Scientist: The target is MobC, a plasmid mobilization relaxosome protein from Ruminococcus, or possibly one domain of it. The binder is a 76-residue minibinder.
Target sequence: SYFIPLRLRCQVLLYYIIQINENELKEIHRIANNVANNINQIAHRANVTNKVYKEDIEEIKELGDKLWRPLLFLQTKVAHLKH
Starting binder sequence: MTKKEAIDTIKTYKKLADDKIDELEESLEELESSPPDGDNSVLFQLFSSEMREVLALLQGIKGIMVAMAAIIRRSA

Modelled complex:
């Protein structure tokens, strides 16, 4: 029989889920939450004052840079979950 | 990490991301509807572009985590 049952595919996915570290997911959440908060503060201040500064652009770039490693890590984990 | 712990962590992020991403998008739409004139206009265009890039990264992380939760749920 060439039929691969759904349970066997679920067992493979469970194996990859065990490789996901709880601290890694919590750290990604912490980083993304911090960036989202800081970005919203910059946007809000810009709306209230109708002014933007060169320093704001530098801060936005630094905040965005913090998100690349979490994004790449998650992309890698999703790839392992599919295989 | 257990299946339940992974899903709970993803649900927490999704809720926070939905709220904060919606807030950011609304703030950017407001800014872009009334852009400053004159000397500040070039700086504003760059500001808006960089903000949109961060928004896209946050949306990307949210999207991947939602996909992970869907895969985990189907493994039951």
């Amino acid at each position: 029989s060439y039929f691969i049952p759904l349970r066997l595919r679920c067992q493979v996915l469970l194996y990859y889920i065990i490789q996901i570290n709880e601290n890694e997911l919590k750290e990604i959440h912490r980083i993304a939450n911090n960036v989202a908060n800081n970005i919203n503060q910059i946007a809000h201040r810009a709306n209230v004052t109708n002014k933007v500064y060169k320093e704001d652009i530098e801060e936005i770039k630094e905040l965005g840079d913090k998100l690349w490693r979490p994004l790449l890590f998650l992309q890698t984990k999703v790839a392992h979950l599919k295989h | 990490m257990t299946k339940k712990e992974a899903i709970d962590t993803i649900k927490t992020y999704k809720k926070l991301a939905d709220d904060k991403i919606d807030e950011l998008e609304e703030s950017l739409e407001e800014l872009e509807s009334s852009p400053p004139d004159g000397d500040n206009s070039v700086l504003f265009q760059l500001f808006s572009s960089e903000m949109r890039e961060v928004l896209a990264l946050l949306q990307g992380i949210k999207g991947i985590m939602v996909a992970m939760a869907a895969i985990i749920r189907r493994s039951a």
What does the binding site look like?

Colleague: It is mostly helical and largely greasy. Target residues such as Ile39, Ile42, Ile60, Leu67, Leu71 and Leu74 offer hydrophobic surface, a loop around Val52 and Tyr53 adds more, and polar groups such as Asn37, Asn40, His44 and Asn47 line one side. Two binder helices lie against it. The structures and the binding changes we discuss are all computed, judged by how a structure prediction model rates the interface; nothing here is a laboratory measurement.

Scientist: Start with Val54, in the binder's second helix. For the V54A variant, which direction does binding to the target take?

Colleague: Downward: predicted binding deteriorates, by a large margin, so the working design stays as it is. Val54 packs against the target's Ile39. Alanine makes only marginal contact with Ile39, Ile60 and Leu67. The likely reason is size: the smaller side chain covers less of this greasy patch.

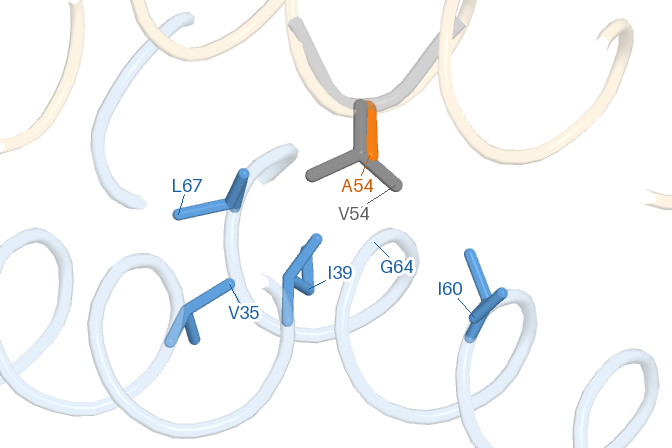
Close-up of V54A with target residues Ile39, Ile60 and Leu67 among those drawn; the old side chain is gray, the new one orange and the target's residues blue. These views use one predicted model apiece and draw its polar contacts as dashes; the text goes by what most predictions agree on, which may be fewer bonds.

Scientist: Next is Leu57, also in helix 2. What does L57K do to affinity for the target?

Colleague: It leaves predicted affinity about where it was, and the replacement is not kept. Leu57 packs on the target's Gly64, Leu67 and Trp68. Lysine still packs on Leu67 and Trp68, and its side chain hydrogen-bonds to the backbone of Gly64. Lysine's long, partly greasy chain probably makes up for the lost leucine.

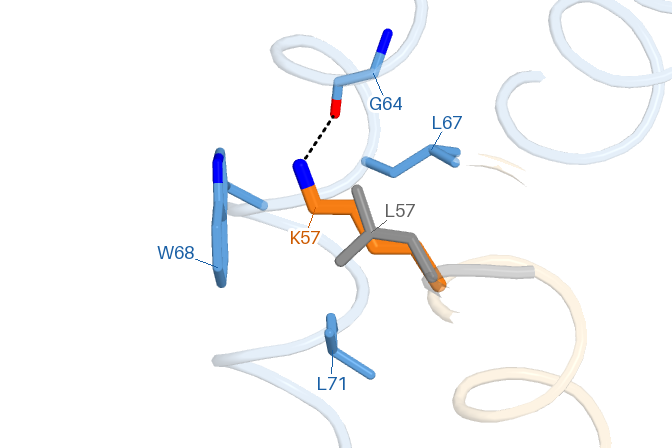
Close-up of L57K with target residues Gly64, Leu67 and Trp68 among those drawn.

Scientist: Say we engineer S27Q into helix 1. Gain, loss, or no real change in binding?

Colleague: No real change is predicted, so serine stays. Ser27 meets the target through its backbone, which hydrogen-bonds to Asn47. Glutamine keeps that bond, and its longer side chain adds hydrogen bonds to Asn40 and to the backbone of Asn40 and His44, plus packing on Ala43 and His44. The contacts don't explain why so many additions bring no advantage.

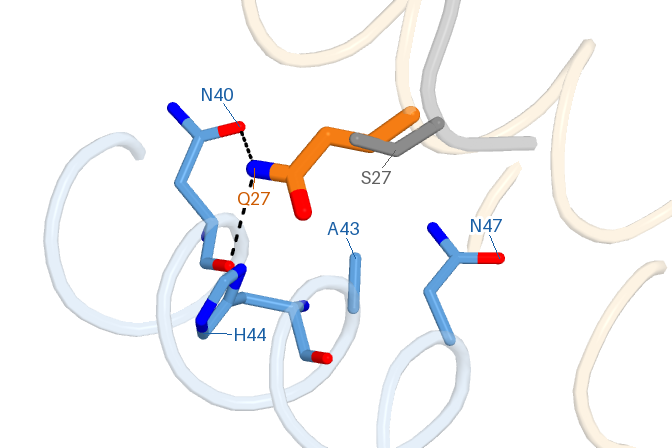
Close-up of S27Q with target residues Asn40, Ala43, His44 and Asn47.

Scientist: Now a triple mutant: T12Y in helix 1, with M51N and V54I in helix 2. How does predicted affinity change?

Colleague: Predicted affinity falls, and far. The working design is unchanged. Thr12 has no steady target contact, while Met51 packs on the target's Ile39, Ile42, Ala43 and Ile60, and Val54 on Ile39. With all three replacements, the model no longer places the binder with confidence, so there are no new contacts to read. Putting polar asparagine among those greasy residues is a plausible problem, but the three changes can't be separated.

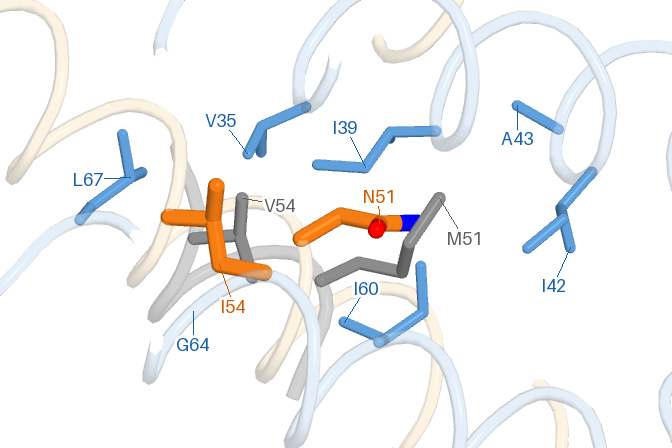
Close-up of V54I and M51N with target residues Ile39, Ile42, Ala43 and Ile60 among those drawn.

Scientist: Ala76 is the binder's last residue, in a loop. Does A76K hurt or help binding to the target?

Colleague: Neither, by prediction; the working design keeps alanine. Ala76 only brushes the target's Cys10, and lysine makes no steady contact at all. With so little at stake here, a small effect is unsurprising.

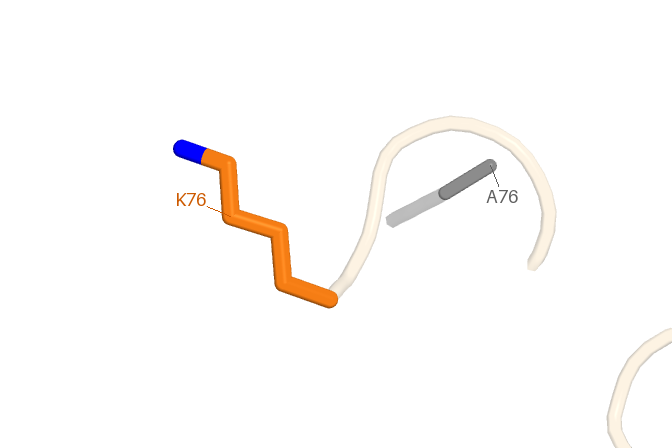
Close-up of A76K, with the old binder laid onto the new pose and no target residue close enough to be drawn.

Scientist: Another triple: K3E in helix 1, with L43K and F47V in helix 2. Does the binder bind the target better with these?

Colleague: No, it is predicted to bind far worse, and none of the three is carried forward. Lys3 has no steady contact. Leu43 packs on the target's Val52, Tyr53, Lys54 and Ile57, and Phe47 reaches Ile42, Ala46, Val52, Asp56, Ile57 and Ile60. The modelled pose becomes unreliable. L43K may contribute by setting a positive charge near the target's Lys54, but this mutant cannot assign the blame.

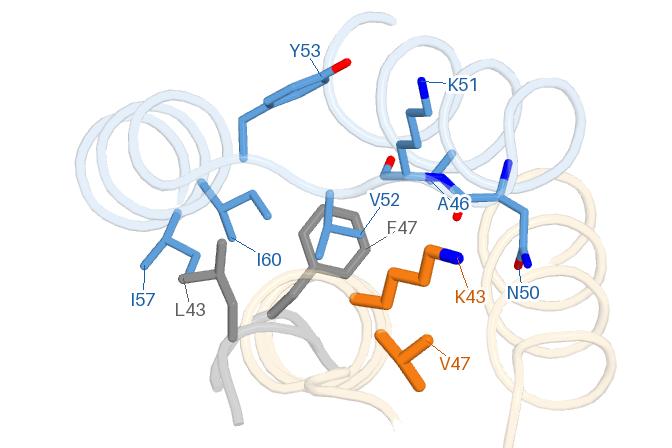
Close-up of F47V and L43K, with the variant laid onto the earlier design's pose and target residues Val52, Tyr53, Ile57 and Ile60 among those drawn.

Scientist: Then L24R in helix 1, N40S in the loop between the helices, and M68L in helix 2, all together. Up or down?

Colleague: Downward, with a large predicted loss, so the working design stands. Leu24 packs on the target's Ile39, and its backbone hydrogen-bonds to Asn40. Asn40 of the binder lightly touches the target's Asn50, Lys51 and Val52, while Met68 packs on Val78 and Leu81. The combined mutant yields no trustworthy placement. Charged arginine facing Ile39 is a reasonable suspect, though not an isolated one.

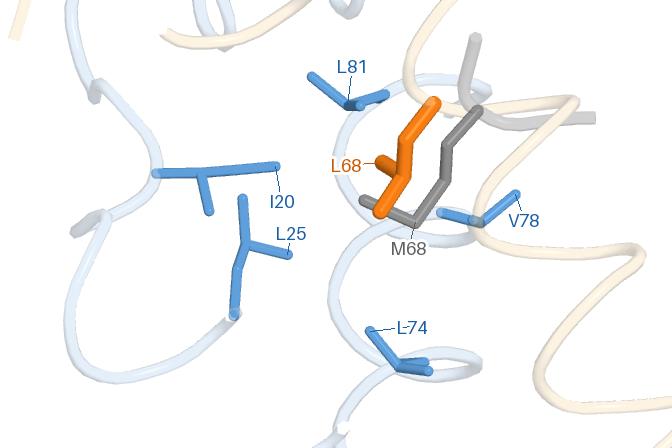
Close-up of M68L with target residues Leu25, Val78 and Leu81 among those drawn.

Scientist: What do L43Y, M65I and R74M, all in helix 2, do to affinity when combined?

Colleague: They reduce it, plainly though not drastically, in the prediction. The working design is kept. Tyr43 holds on to the target's Lys54 and Ile57 but loses Val52 and Tyr53. Residue 65 merely grazes Leu74 before and after, and residue 74 has no steady contact either way. Small packing gains appear elsewhere, at Pro36, Ile71 and Ser75. The lost loop contacts at position 43 may matter most, but the replacements were not tested apart.

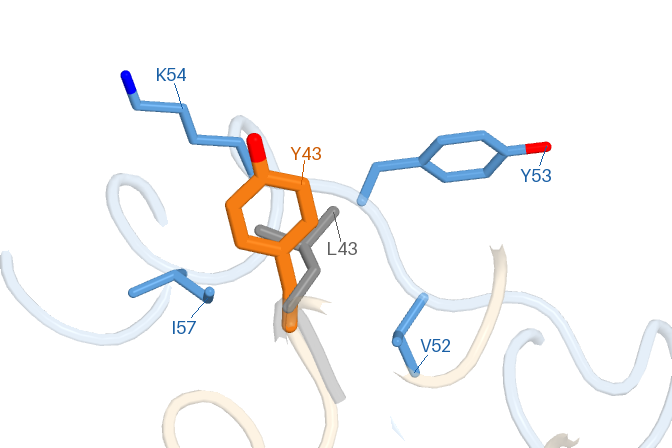
Close-up of L43Y with target residues Val52, Tyr53, Lys54 and Ile57.

Scientist: Say L31F goes into helix 1. Gain, loss, or no real change?

Colleague: No real change in predicted binding, and leucine remains. Leu31 packs on the target's Ala46 and Asn47; phenylalanine packs on Ala46 and Val52 instead. The backbone hydrogen bond to Asn47 survives. One greasy side chain seems to substitute for another here.

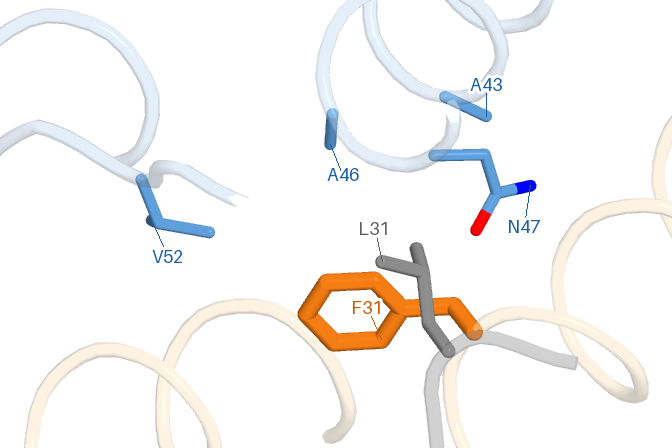
Close-up of L31F with target residues Ala43, Ala46, Asn47 and Val52.

Scientist: Leu58 sits in helix 2. What change in predicted affinity results from L58M?

Colleague: Predicted affinity rises, clearly, and L58M joins the working design. The local contacts don't explain it: Leu58 packs on the target's Ala32, Ala36 and Leu67, whereas methionine packs on Ala36 alone. Elsewhere, the binder's Glu23 now packs on and hydrogen-bonds to His44 of the target, which may help, while Lys20 loses its packing on Asn37.

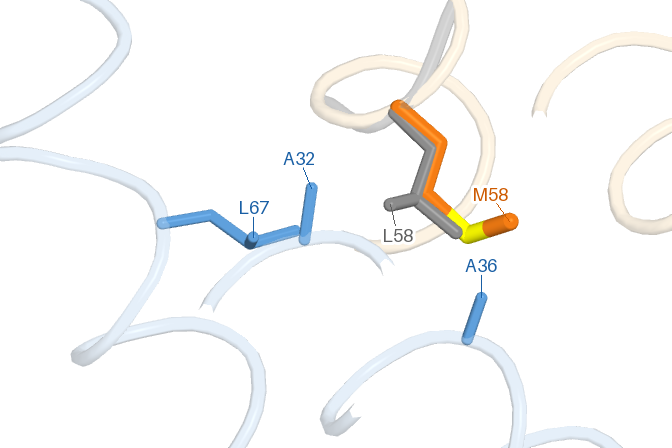
Close-up of L58M with target residues Ala32, Ala36 and Leu67.

Scientist: On that updated design, do L24K and E30K in helix 1, plus I61E in helix 2, hurt or help?

Colleague: They hurt, with a large predicted drop, so the working design still differs from the start only by L58M. Leu24 packs on the target's Ile39, Glu30 on Asn47, and Ile61 on Leu67 and Leu71. After the changes the model gives no dependable pose. Charges at 24 and 61 would face greasy residues, a likely source of trouble, but the mutant doesn't say which replacement does the damage.

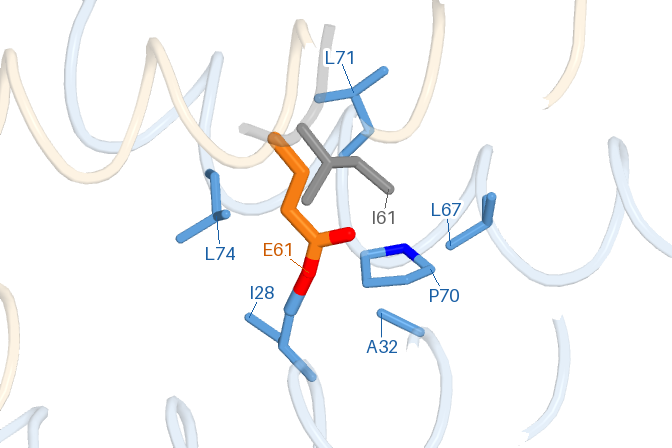
Close-up of I61E with target residues Leu67, Leu71 and Leu74 among those drawn.

Scientist: Does the binder bind better with Y13F in helix 1 and I61Y and M65Y in helix 2?

Colleague: Yes, better, according to the prediction, and all three enter the working design. Phe13 keeps Tyr13's packing on the target's Leu25, Lys26 and His29. Tyr65 only skims Leu25, His29 and Leu74. The biggest contact change is at Tyr61, which packs on Ala32, Leu67, Pro70, Leu71 and Leu74, while its side chain hydrogen-bonds to the backbone of Leu67 and Leu71. Tyrosine's large aromatic ring and polar hydroxyl suit such a mixed role, though the gain belongs to the trio until the replacements are separated.

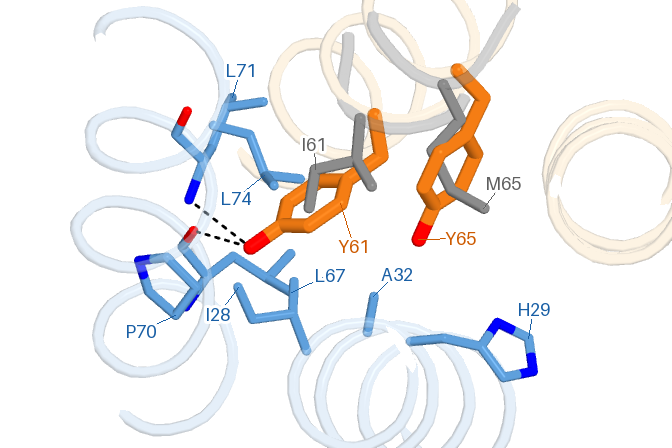
Close-up of I61Y and M65Y with target residues Leu67, Pro70, Leu71 and Leu74 among those drawn.

Scientist: Further along helix 2, which direction does I64T take?

Colleague: No directional change in predicted binding; isoleucine stays. Ile64 packs on the target's Leu74, Gln75 and Val78, and threonine keeps only Leu74. A backbone hydrogen bond between the binder's Met1 and Cys10 also disappears. This edge of the site seems to tolerate a smaller, more polar side chain.

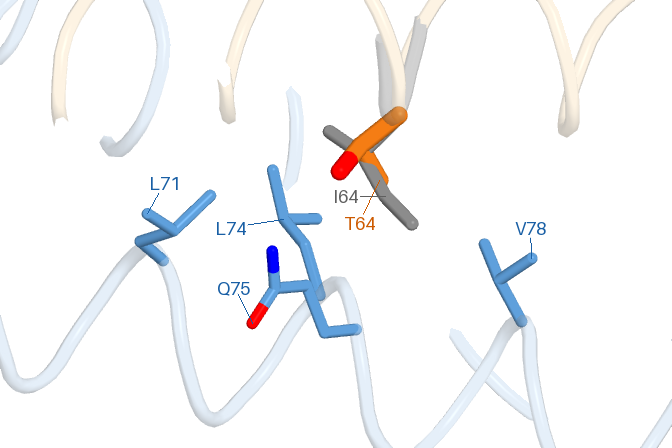
Close-up of I64T with target residues Leu71, Leu74, Gln75 and Val78.

Scientist: Back to Leu57. What does L57D do to affinity?

Colleague: It reduces predicted affinity severely, so leucine is retained. Aspartate packs on and hydrogen-bonds to the target's Trp68 but gives up Gly64 and Leu67. Lysine at this position kept its packing on Leu67 and came out level. Aspartate is short and charged, so it probably cannot replace that greasy contact.

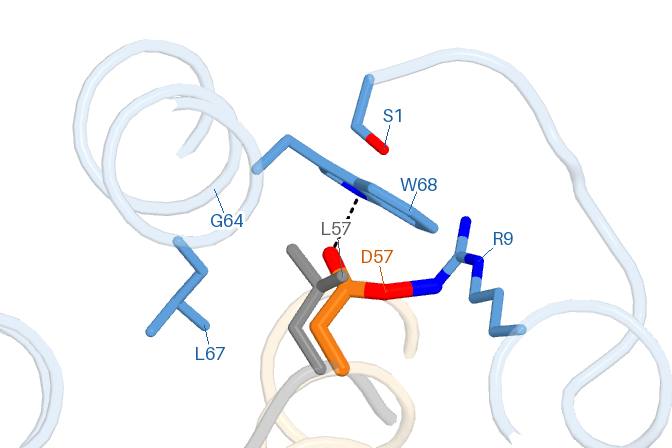
Close-up of L57D, with the old binder laid onto the new pose and target residues Gly64, Leu67 and Trp68 among those drawn.

Scientist: And E30M alone in helix 1: gain, loss, or no real change?

Colleague: No real change is expected, and glutamate stays. Both side chains pack on the target's Asn47. The negative charge at position 30 therefore seems dispensable.

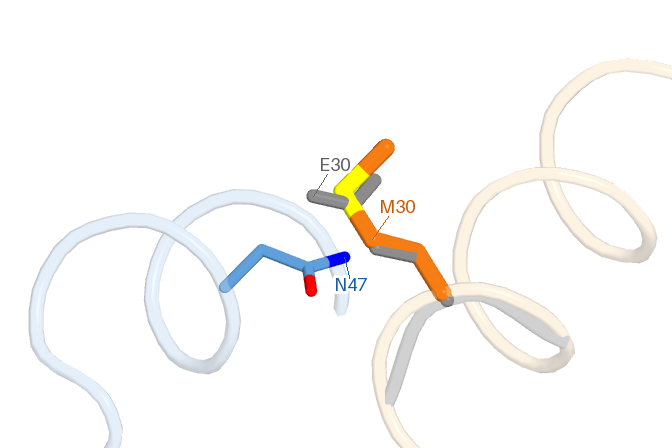
Close-up of E30M with target residue Asn47.

Scientist: Phe47 returns, this time by itself. How does F47I change predicted affinity?

Colleague: Predicted affinity falls a long way, and the working design keeps phenylalanine. Phe47 packs on the target's Ile42, Ala46, Val52, Asp56 and Ile60. With isoleucine, the model loses confidence in the whole arrangement. Isoleucine is greasy too, so the missing aromatic ring, with its broad surface, is the likely issue.

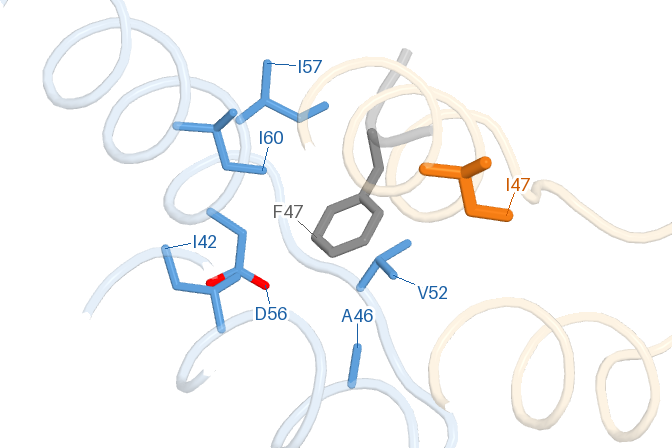
Close-up of F47I, with the variant laid onto the earlier design's pose and target residues Ile42, Ala46, Val52 and Ile60 among those drawn.

Scientist: Do E50W, V54W and M68I, together in helix 2, hurt or help?

Colleague: They hurt, again by a large predicted margin, and the working design is unchanged. Glu50 packs on the target's Ile60 and Lys61, Val54 on Ile39, and Met68 on Ile18, Leu25 and Val78. No firm pose emerges for the mutant. Two bulky tryptophans may crowd the interface, but the cause remains unresolved among the three.

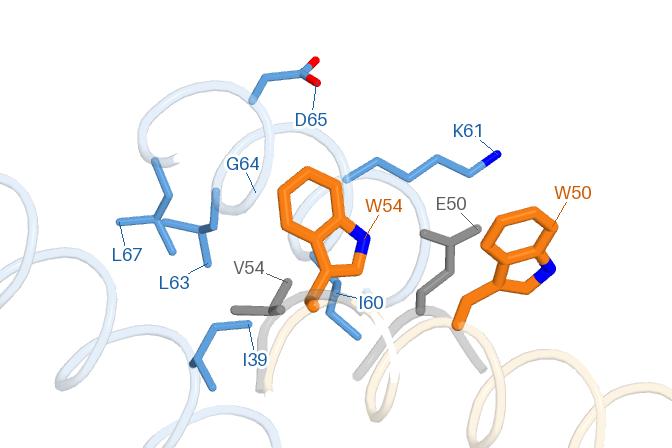
Close-up of V54W and E50W, with the variant laid onto the earlier design's pose and target residues Ile39, Ile60 and Lys61 among those drawn.

Scientist: So which design is best overall?

Colleague: The one carrying L58M, Y13F, I61Y and M65Y. It is predicted to bind far better than the starting design, with a confidently modelled interface.
Final binder sequence: MTKKEAIDTIKTFKKLADDKIDELEESLEELESSPPDGDNSVLFQLFSSEMREVLALMQGYKGIYVAMAAIIRRSA

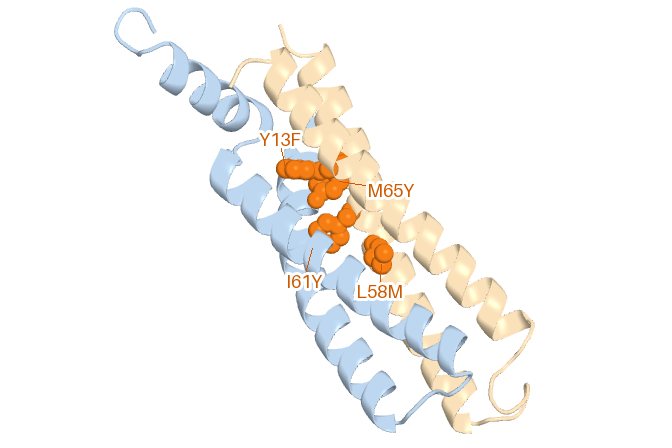
The whole final complex, with the target pale blue, the binder pale orange, and the side chains that differ from the start shown as orange spheres.

Scientist: What does this target want from a binder, then?

Colleague: The predictions favor a greasy helix 2 whose side chains are sized to their places. Position 47 wants phenylalanine against the target's Ile42, Ala46, Val52 and Ile60; isoleucine alone is enough to undo the modelled pose. Position 54 wants valine near Ile39. Alanine is too little, and the mutants containing isoleucine or tryptophan there also fail, though in company.

At 57, keep a side chain long enough to pack on Leu67 as well as Trp68: leucine or lysine, not aspartate. At 58, methionine is favored over leucine, for reasons the contacts leave unclear. At 61, tyrosine looks promising because it combines packing with hydrogen bonds to the target's backbone, but its benefit is not separated from Y13F and M65Y.

Leu24, Leu43 and Met51 also cover greasy target surface. Every mutant that puts a charged or polar replacement at one of them does far worse, always alongside other changes, so avoiding such replacements is sensible but not proven. Tyrosine at 43 is also in a losing combination.

Positions 27, 30, 31, 64 and 76 are more forgiving: the single replacements tried there make little predicted difference. They also carry a warning, since S27Q adds several hydrogen bonds without any predicted gain. Counting new contacts is no substitute for keeping the greasy core well filled.